The target is a PadR family transcriptional regulator with this sequence: MNLSKDLMAASSTPIVLGVIAEGETYGYEIVKRVEELSGGILTWTDGMMYPLLHRLEKQGYLVARWRLADSGRKRKYYAITDLGKQAILEQRQQWRVINNALNTLWNNPYDFQPA

The starting binder is a nanobody (VHH) with this sequence: EVQLVESGGGLVQPGGSLRLSCAASGFSIKYYAMSWVRQAPGKGLEWIGRIGLLETTTYNPSLKSLVTISRDNSKNTLYLQMNSLRAEDTATYYCARHSDDAPPSFLGTTRGFDYWGQGTTVTVSS

Co-folded model of the target and the binder:
């Protein structure tokens, strides 16, 4: 199953921010974590992920620094900022509103109560 | 100044329940991932579980059925509910704040914390 372009565009920011809020990490680990969270459905490419990371850094939601990864290679690591944490909480509230509305429509039987 | 103060420890009978509290000051708990960690007498540290920024909880598999982590953002307080306590649950219990700079390889371990509480002691004994 593939997500639509519009749904992927709307969800990728809160997903990436949420992953990085679990701990400072780098591109390969982000792709791996996104795939785990989605049960293998979301298989992001570098071409999708790195422009998003760059945009989020420019917006002040992430900071980046160079570190040695466990492999010994130098990698660009991303950590969440205070502004990014505020963005995560705002996104969660917005998605909660959408999720509650959809669950009401999909999971509640239509209830006719004649007078 | 960042401080974490645990409370609610004490003597409890086997099979009993206990809720520990961790009062945070100097930062807002809703913006940080937090963990509970314990140390039984003469033993090393054991990670109990974590509550993340989005309130997602993850637990040490060996303790998953016995513990629940929650928080109250309005009181800036983290909680650990423990049920069906046994003698082997006798330990000093600590709350700890995750560093934003800690690598993800430290998840589920006792590393990657920038602040710790002083601990509260739980003794499970008849």

The nanobody's CDR1 and CDR2 loops meet a helical stretch of the target bearing K85, Q86, I88, L89 and R92. CDR2 also reaches target E22, while CDR3 lies against target E24, T25, R65 and K85. Residues are numbered sequentially along each chain, not by an antibody scheme.

Each round changes the parent, meaning the best nanobody so far, and is compared with it. All structures and outcomes here come from computation, and none has been measured.

Problem: How does E55H, in CDR2, compare with the starting design?

Solution: It is a predicted loss. Binder E55 only grazes target R92, and the histidine variant cannot be placed reliably on the target. Glutamate may offer a useful attraction to the positive arginine even with little direct contact, which a mostly neutral histidine would lack.

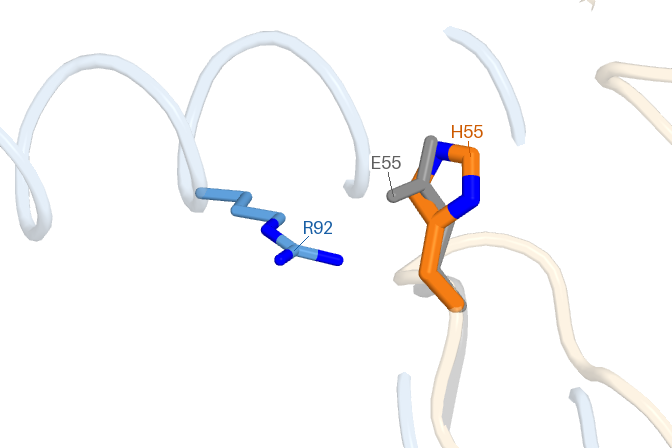
E55H beside target R92, with the old side chain gray, the new one orange and the target's residues blue. Throughout, dashed lines are the polar contacts of just the one model drawn; some don't hold up in repeat predictions, and the text doesn't count them.

Problem: What does E55W do at the same position?

Solution: Computed binding goes down. Tryptophan could in principle stack against target R92, but no dependable pose emerges to support that. Both replacements remove the negative charge, a plausible common cause, and E55 stays.

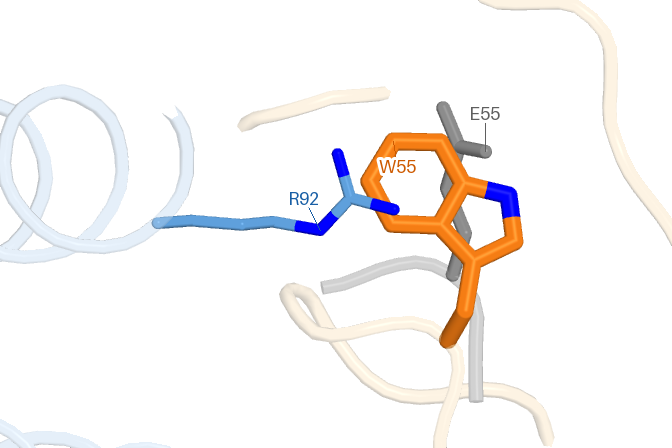
E55W shown with target R92.

Problem: What follows from Y32D in CDR1?

Solution: Predicted affinity falls. Binder Y32 makes only glancing contact with target K85, and although aspartate might pair with a lysine, the variant's placement is uncertain. So light a contact does not explain the loss.

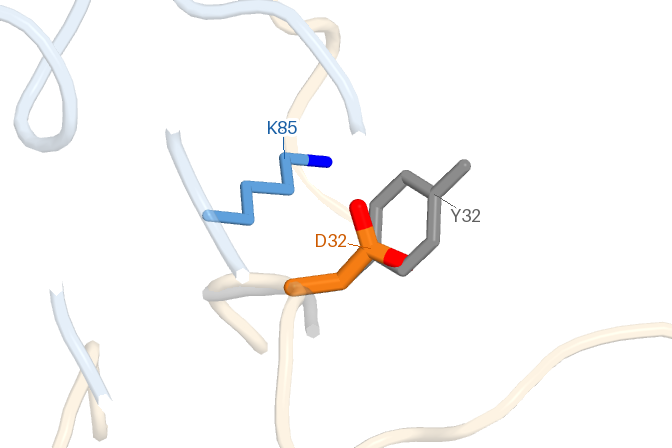
Y32D next to target K85.

Problem: How does R50K+A102N, spanning CDR2 and CDR3, fare?

Solution: The variant is predicted to bind worse. In the parent, R50 hydrogen-bonds to the backbone of target E22, and A102 shares a backbone-to-backbone hydrogen bond with target E24. The new contacts are unresolved. Lysine may lack arginine's reach, or asparagine may disturb the loop, but this round cannot separate the two.

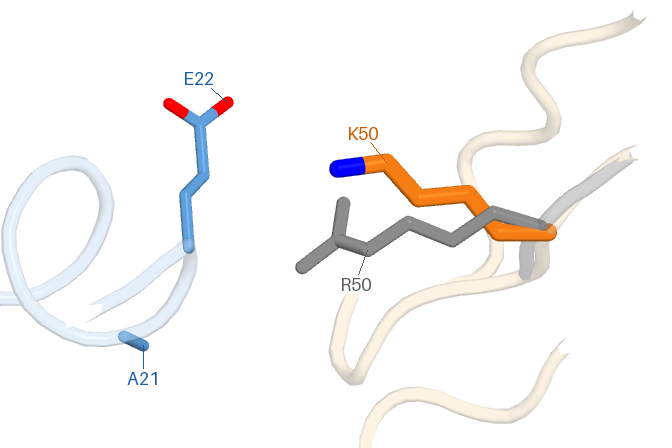
The R50K change with target A21 and E22.

Problem: What is the effect of D100A in CDR3?

Solution: It is expected to reduce affinity. Binder D100 forms a salt bridge with target K85, which alanine's methyl group cannot do. The variant has no trustworthy pose, but the missing charge pair is a likely cause.

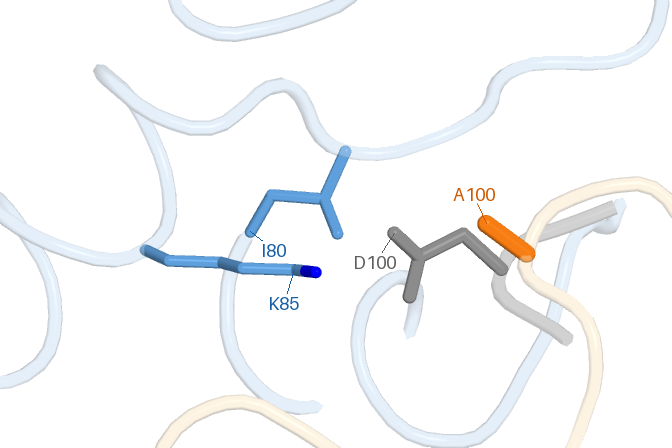
D100A with target I80 and K85.

Problem: Does L54F, in CDR2, alter computed binding?

Solution: Computed binding goes down. Binder L54 rests against target I88 and R92, whereas the phenylalanine variant finds no convincing fit. Both side chains are hydrophobic, so the larger, flat ring may be a poor shape for this part of the helix.

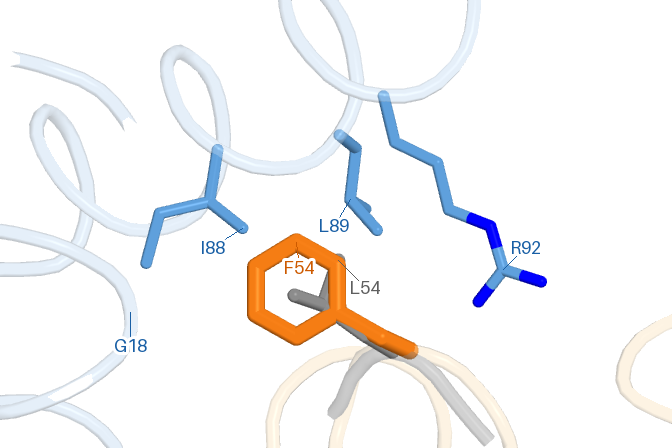
L54F among target G18, I88, L89 and R92.

Problem: What happens with D100K in CDR3?

Solution: The result is a predicted loss. The change replaces the acidic partner of target K85 with another lysine. No reliable structure shows where it goes, but the salt bridge is no longer possible, and repulsion could add to the cost.

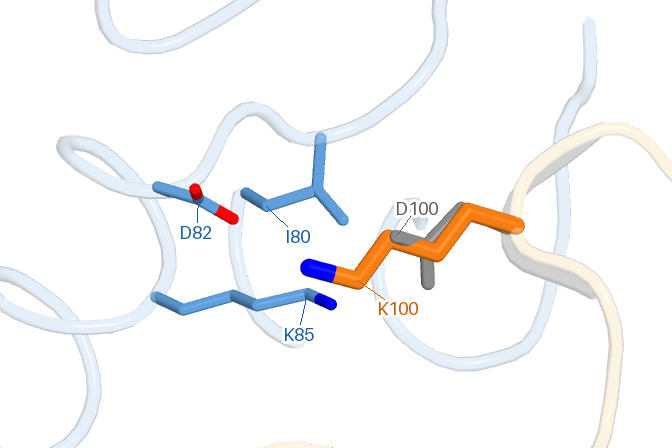
D100K near target I80, D82 and K85.

Problem: How does Y31F+A102F, in CDR1 and CDR3, compare with the parent?

Solution: Predicted affinity falls. Binder Y31 lies across target K85, Q86 and L89, with a backbone hydrogen bond to K85, while binder A102 pairs with the backbone of target E24. The variant's arrangement is uncertain. Removing the hydroxyl at 31, adding bulk at 102, or both could be responsible.

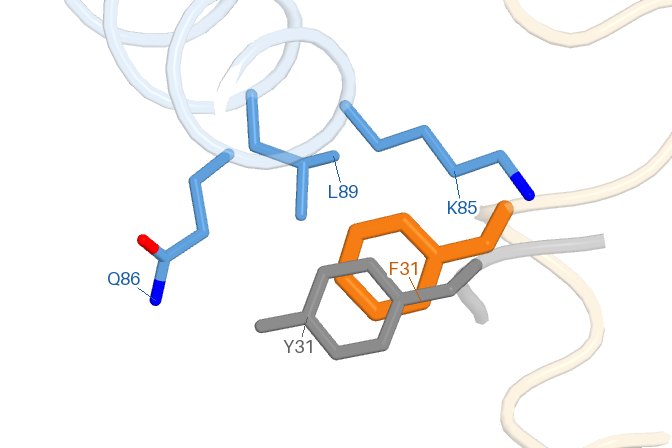
The Y31F change with target K85, Q86 and L89.

Problem: What does Y31R do in CDR1?

Solution: This variant is predicted to bind worse. It gives up the aromatic ring that covers target K85, Q86 and L89, and its pose is unsettled. A flexible, charged side chain probably suits that surface less well, especially a positive one beside K85.

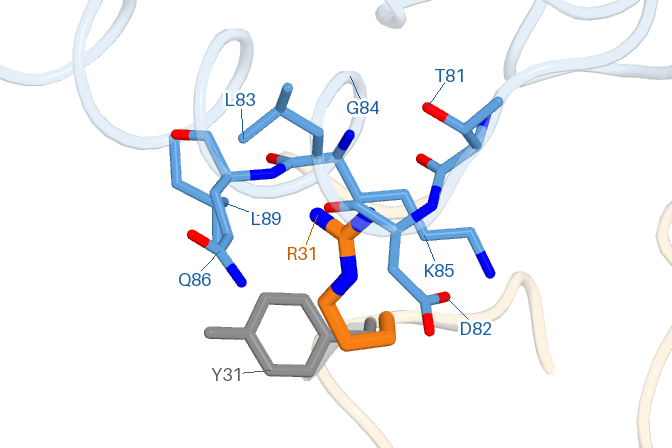
Y31R along the target stretch that includes D82, K85, Q86 and L89.

Problem: What comes of L54D in CDR2?

Solution: The change is expected to reduce affinity. Leucine offers target I88 and R92 a nonpolar surface, and no credible pose shows aspartate compensating through a salt bridge to R92. Together with L54F, this suggests that both leucine's shape and its hydrophobicity matter.

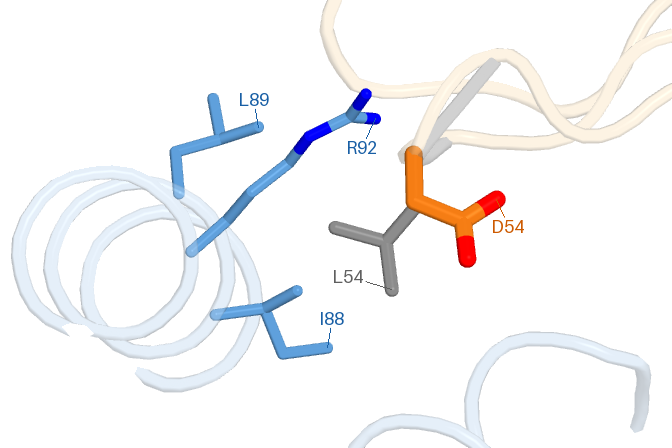
L54D with target I88, L89 and R92.

Problem: How does the nanobody respond to D100G in CDR3?

Solution: Its computed binding goes down. Glycine has no side chain to pair with target K85 and may loosen the loop, though the variant's contacts cannot be read. Alanine, lysine and glycine all fall short here, pointing to the lost carboxylate. The starting design remains the parent.

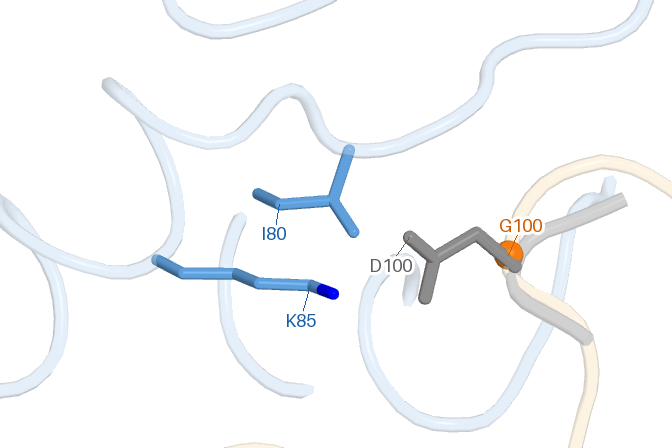
D100G shown with target I80 and K85.

Problem: What is the effect of L53M in CDR2?

Solution: It is a predicted gain. Binder L53 sits against target K85 and I88, while M53 keeps K85 and touches L89 in place of I88. Methionine's longer, unbranched chain may settle more easily into this nonpolar patch. The M53 variant becomes the parent.

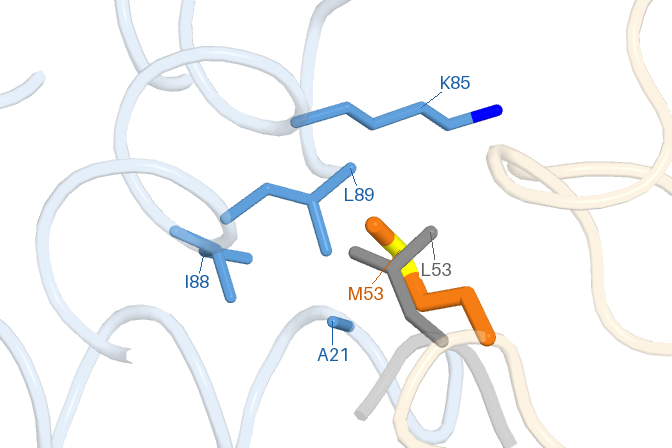
L53M among target A21, K85, I88 and L89.

Problem: What does M53V do at that position?

Solution: Predicted affinity falls sharply. Methionine reaches target K85 and L89, but the valine variant cannot be positioned with any certainty. Valine is short and branches next to the backbone, so reach may explain why methionine outdoes both it and leucine. M53 is kept.

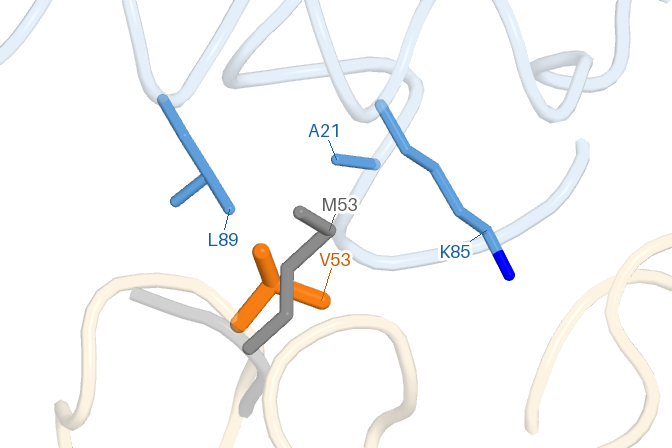
M53V with target A21, K85 and L89.

Problem: How does T58Y+D101F, in CDR2 and CDR3, fare?

Solution: Computed binding goes up. Binder T58 has no consistent target contact, whereas the longer Y58 hydrogen-bonds to target E22 and R33. Binder D101 forms a salt bridge with target R65 but also sits near the like charge of target E24. F101 gives up that bridge and lies against target E24, V63, R65 and A79.

The gain could come from the new hydrogen bonds, from relief of repulsion, or from the ring covering the target's strand residues. Neither change is tested alone, so neither can take the credit. Both pass into the parent.

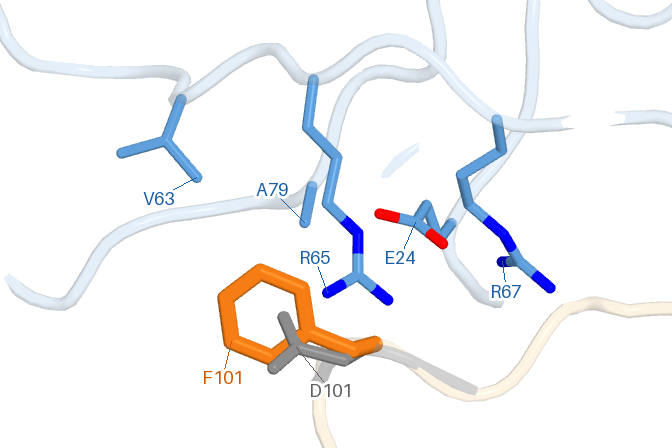
The D101F change with target E24, V63, R65, R67 and A79.

Problem: What follows from F101R in CDR3?

Solution: Predicted affinity is essentially unchanged. Arginine loses the ring's contacts with target V63 and A79 but forms a salt bridge with target E24. It still leans on target R65, now with like charges close together. These effects may roughly cancel, and the parent keeps F101.

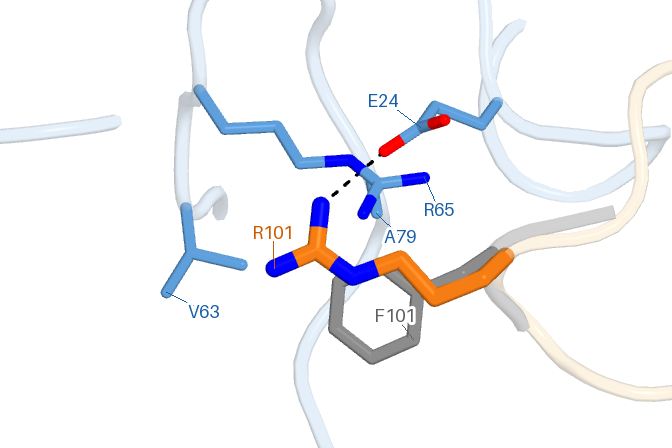
F101R among target E24, V63, R65 and A79.

Problem: What happens with Y31D in CDR1?

Solution: The predicted loss is large. Aspartate is too short to replace tyrosine's coverage of target K85, Q86 and L89, and the variant has no well-defined pose. Since side chains of either charge do worse here, the broad aromatic surface probably matters more than pairing with K85. Y31 stays.

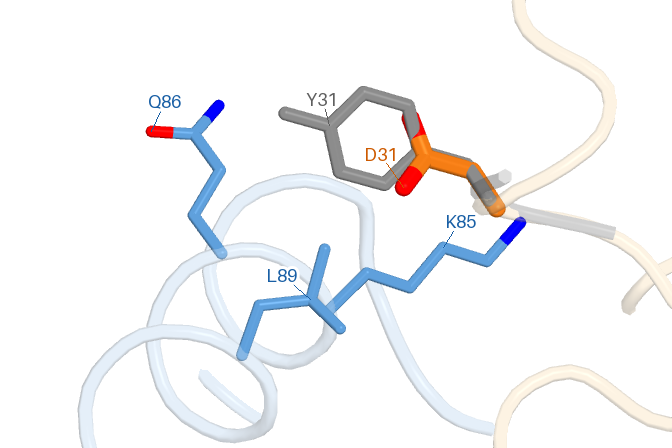
Y31D beside target K85, Q86 and L89.

Problem: How does P104R, in CDR3, compare with the parent?

Solution: It is predicted to bind better. Binder P104 touches target G23 and T25. R104 lies along target E22, G23 and R33, forming a salt bridge with E22 and a backbone-to-backbone hydrogen bond with E24. Proline has no backbone NH to donate, so the change may help through the main chain as well as the charge, apparently outweighing the nearby positive R33.

Elsewhere, binder P103 gains contact with target R67, while binder Y31 loses target Q86 and binder F101 loses target E24. R104 is carried forward.

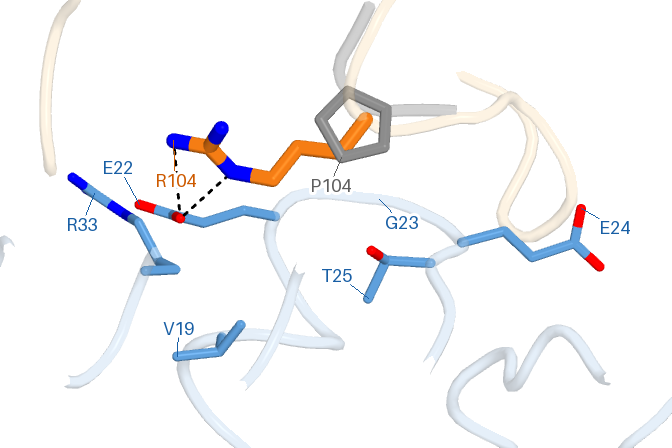
P104R with target V19, E22, G23, E24, T25 and R33.

The best design overall carries L53M+T58Y+D101F+P104R and is predicted to bind far better than the start, with a confidently modelled interface. Its sequence is: EVQLVESGGGLVQPGGSLRLSCAASGFSIKYYAMSWVRQAPGKGLEWIGRIGMLETTYYNPSLKSLVTISRDNSKNTLYLQMNSLRAEDTATYYCARHSDFAPRSFLGTTRGFDYWGQGTTVTVSS

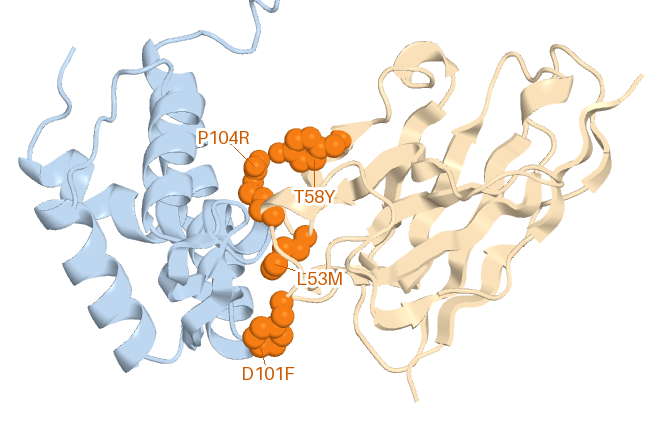
The whole final complex, with the target pale blue, the binder pale orange and the side chains that differ from the start as orange spheres.

Along the target helix from K85 to R92, the predictions favor nonpolar coverage beside a charge pair. The binder supplies this with tyrosine at 31, a long, flexible methionine at 53, leucine at 54, and aspartate at 100 to meet target K85. They also favor keeping binder E55 and Y32, despite their light contacts in the starting design.

Around target E22, E24 and R33, the favored design is more polar. Binder R50 and Y58 provide hydrogen bonds, R104 pairs with E22, and the backbones of A102 and R104 bond to that of E24. The evidence for positions 50, 58 and 102 comes only from paired changes. Binder position 101, facing the target's strands, accepts phenylalanine or arginine about equally.

The predictions argue against a charged residue at binder position 31, a short, branched one at 53, a bulky ring or an acid at 54, and removing the acid at 100.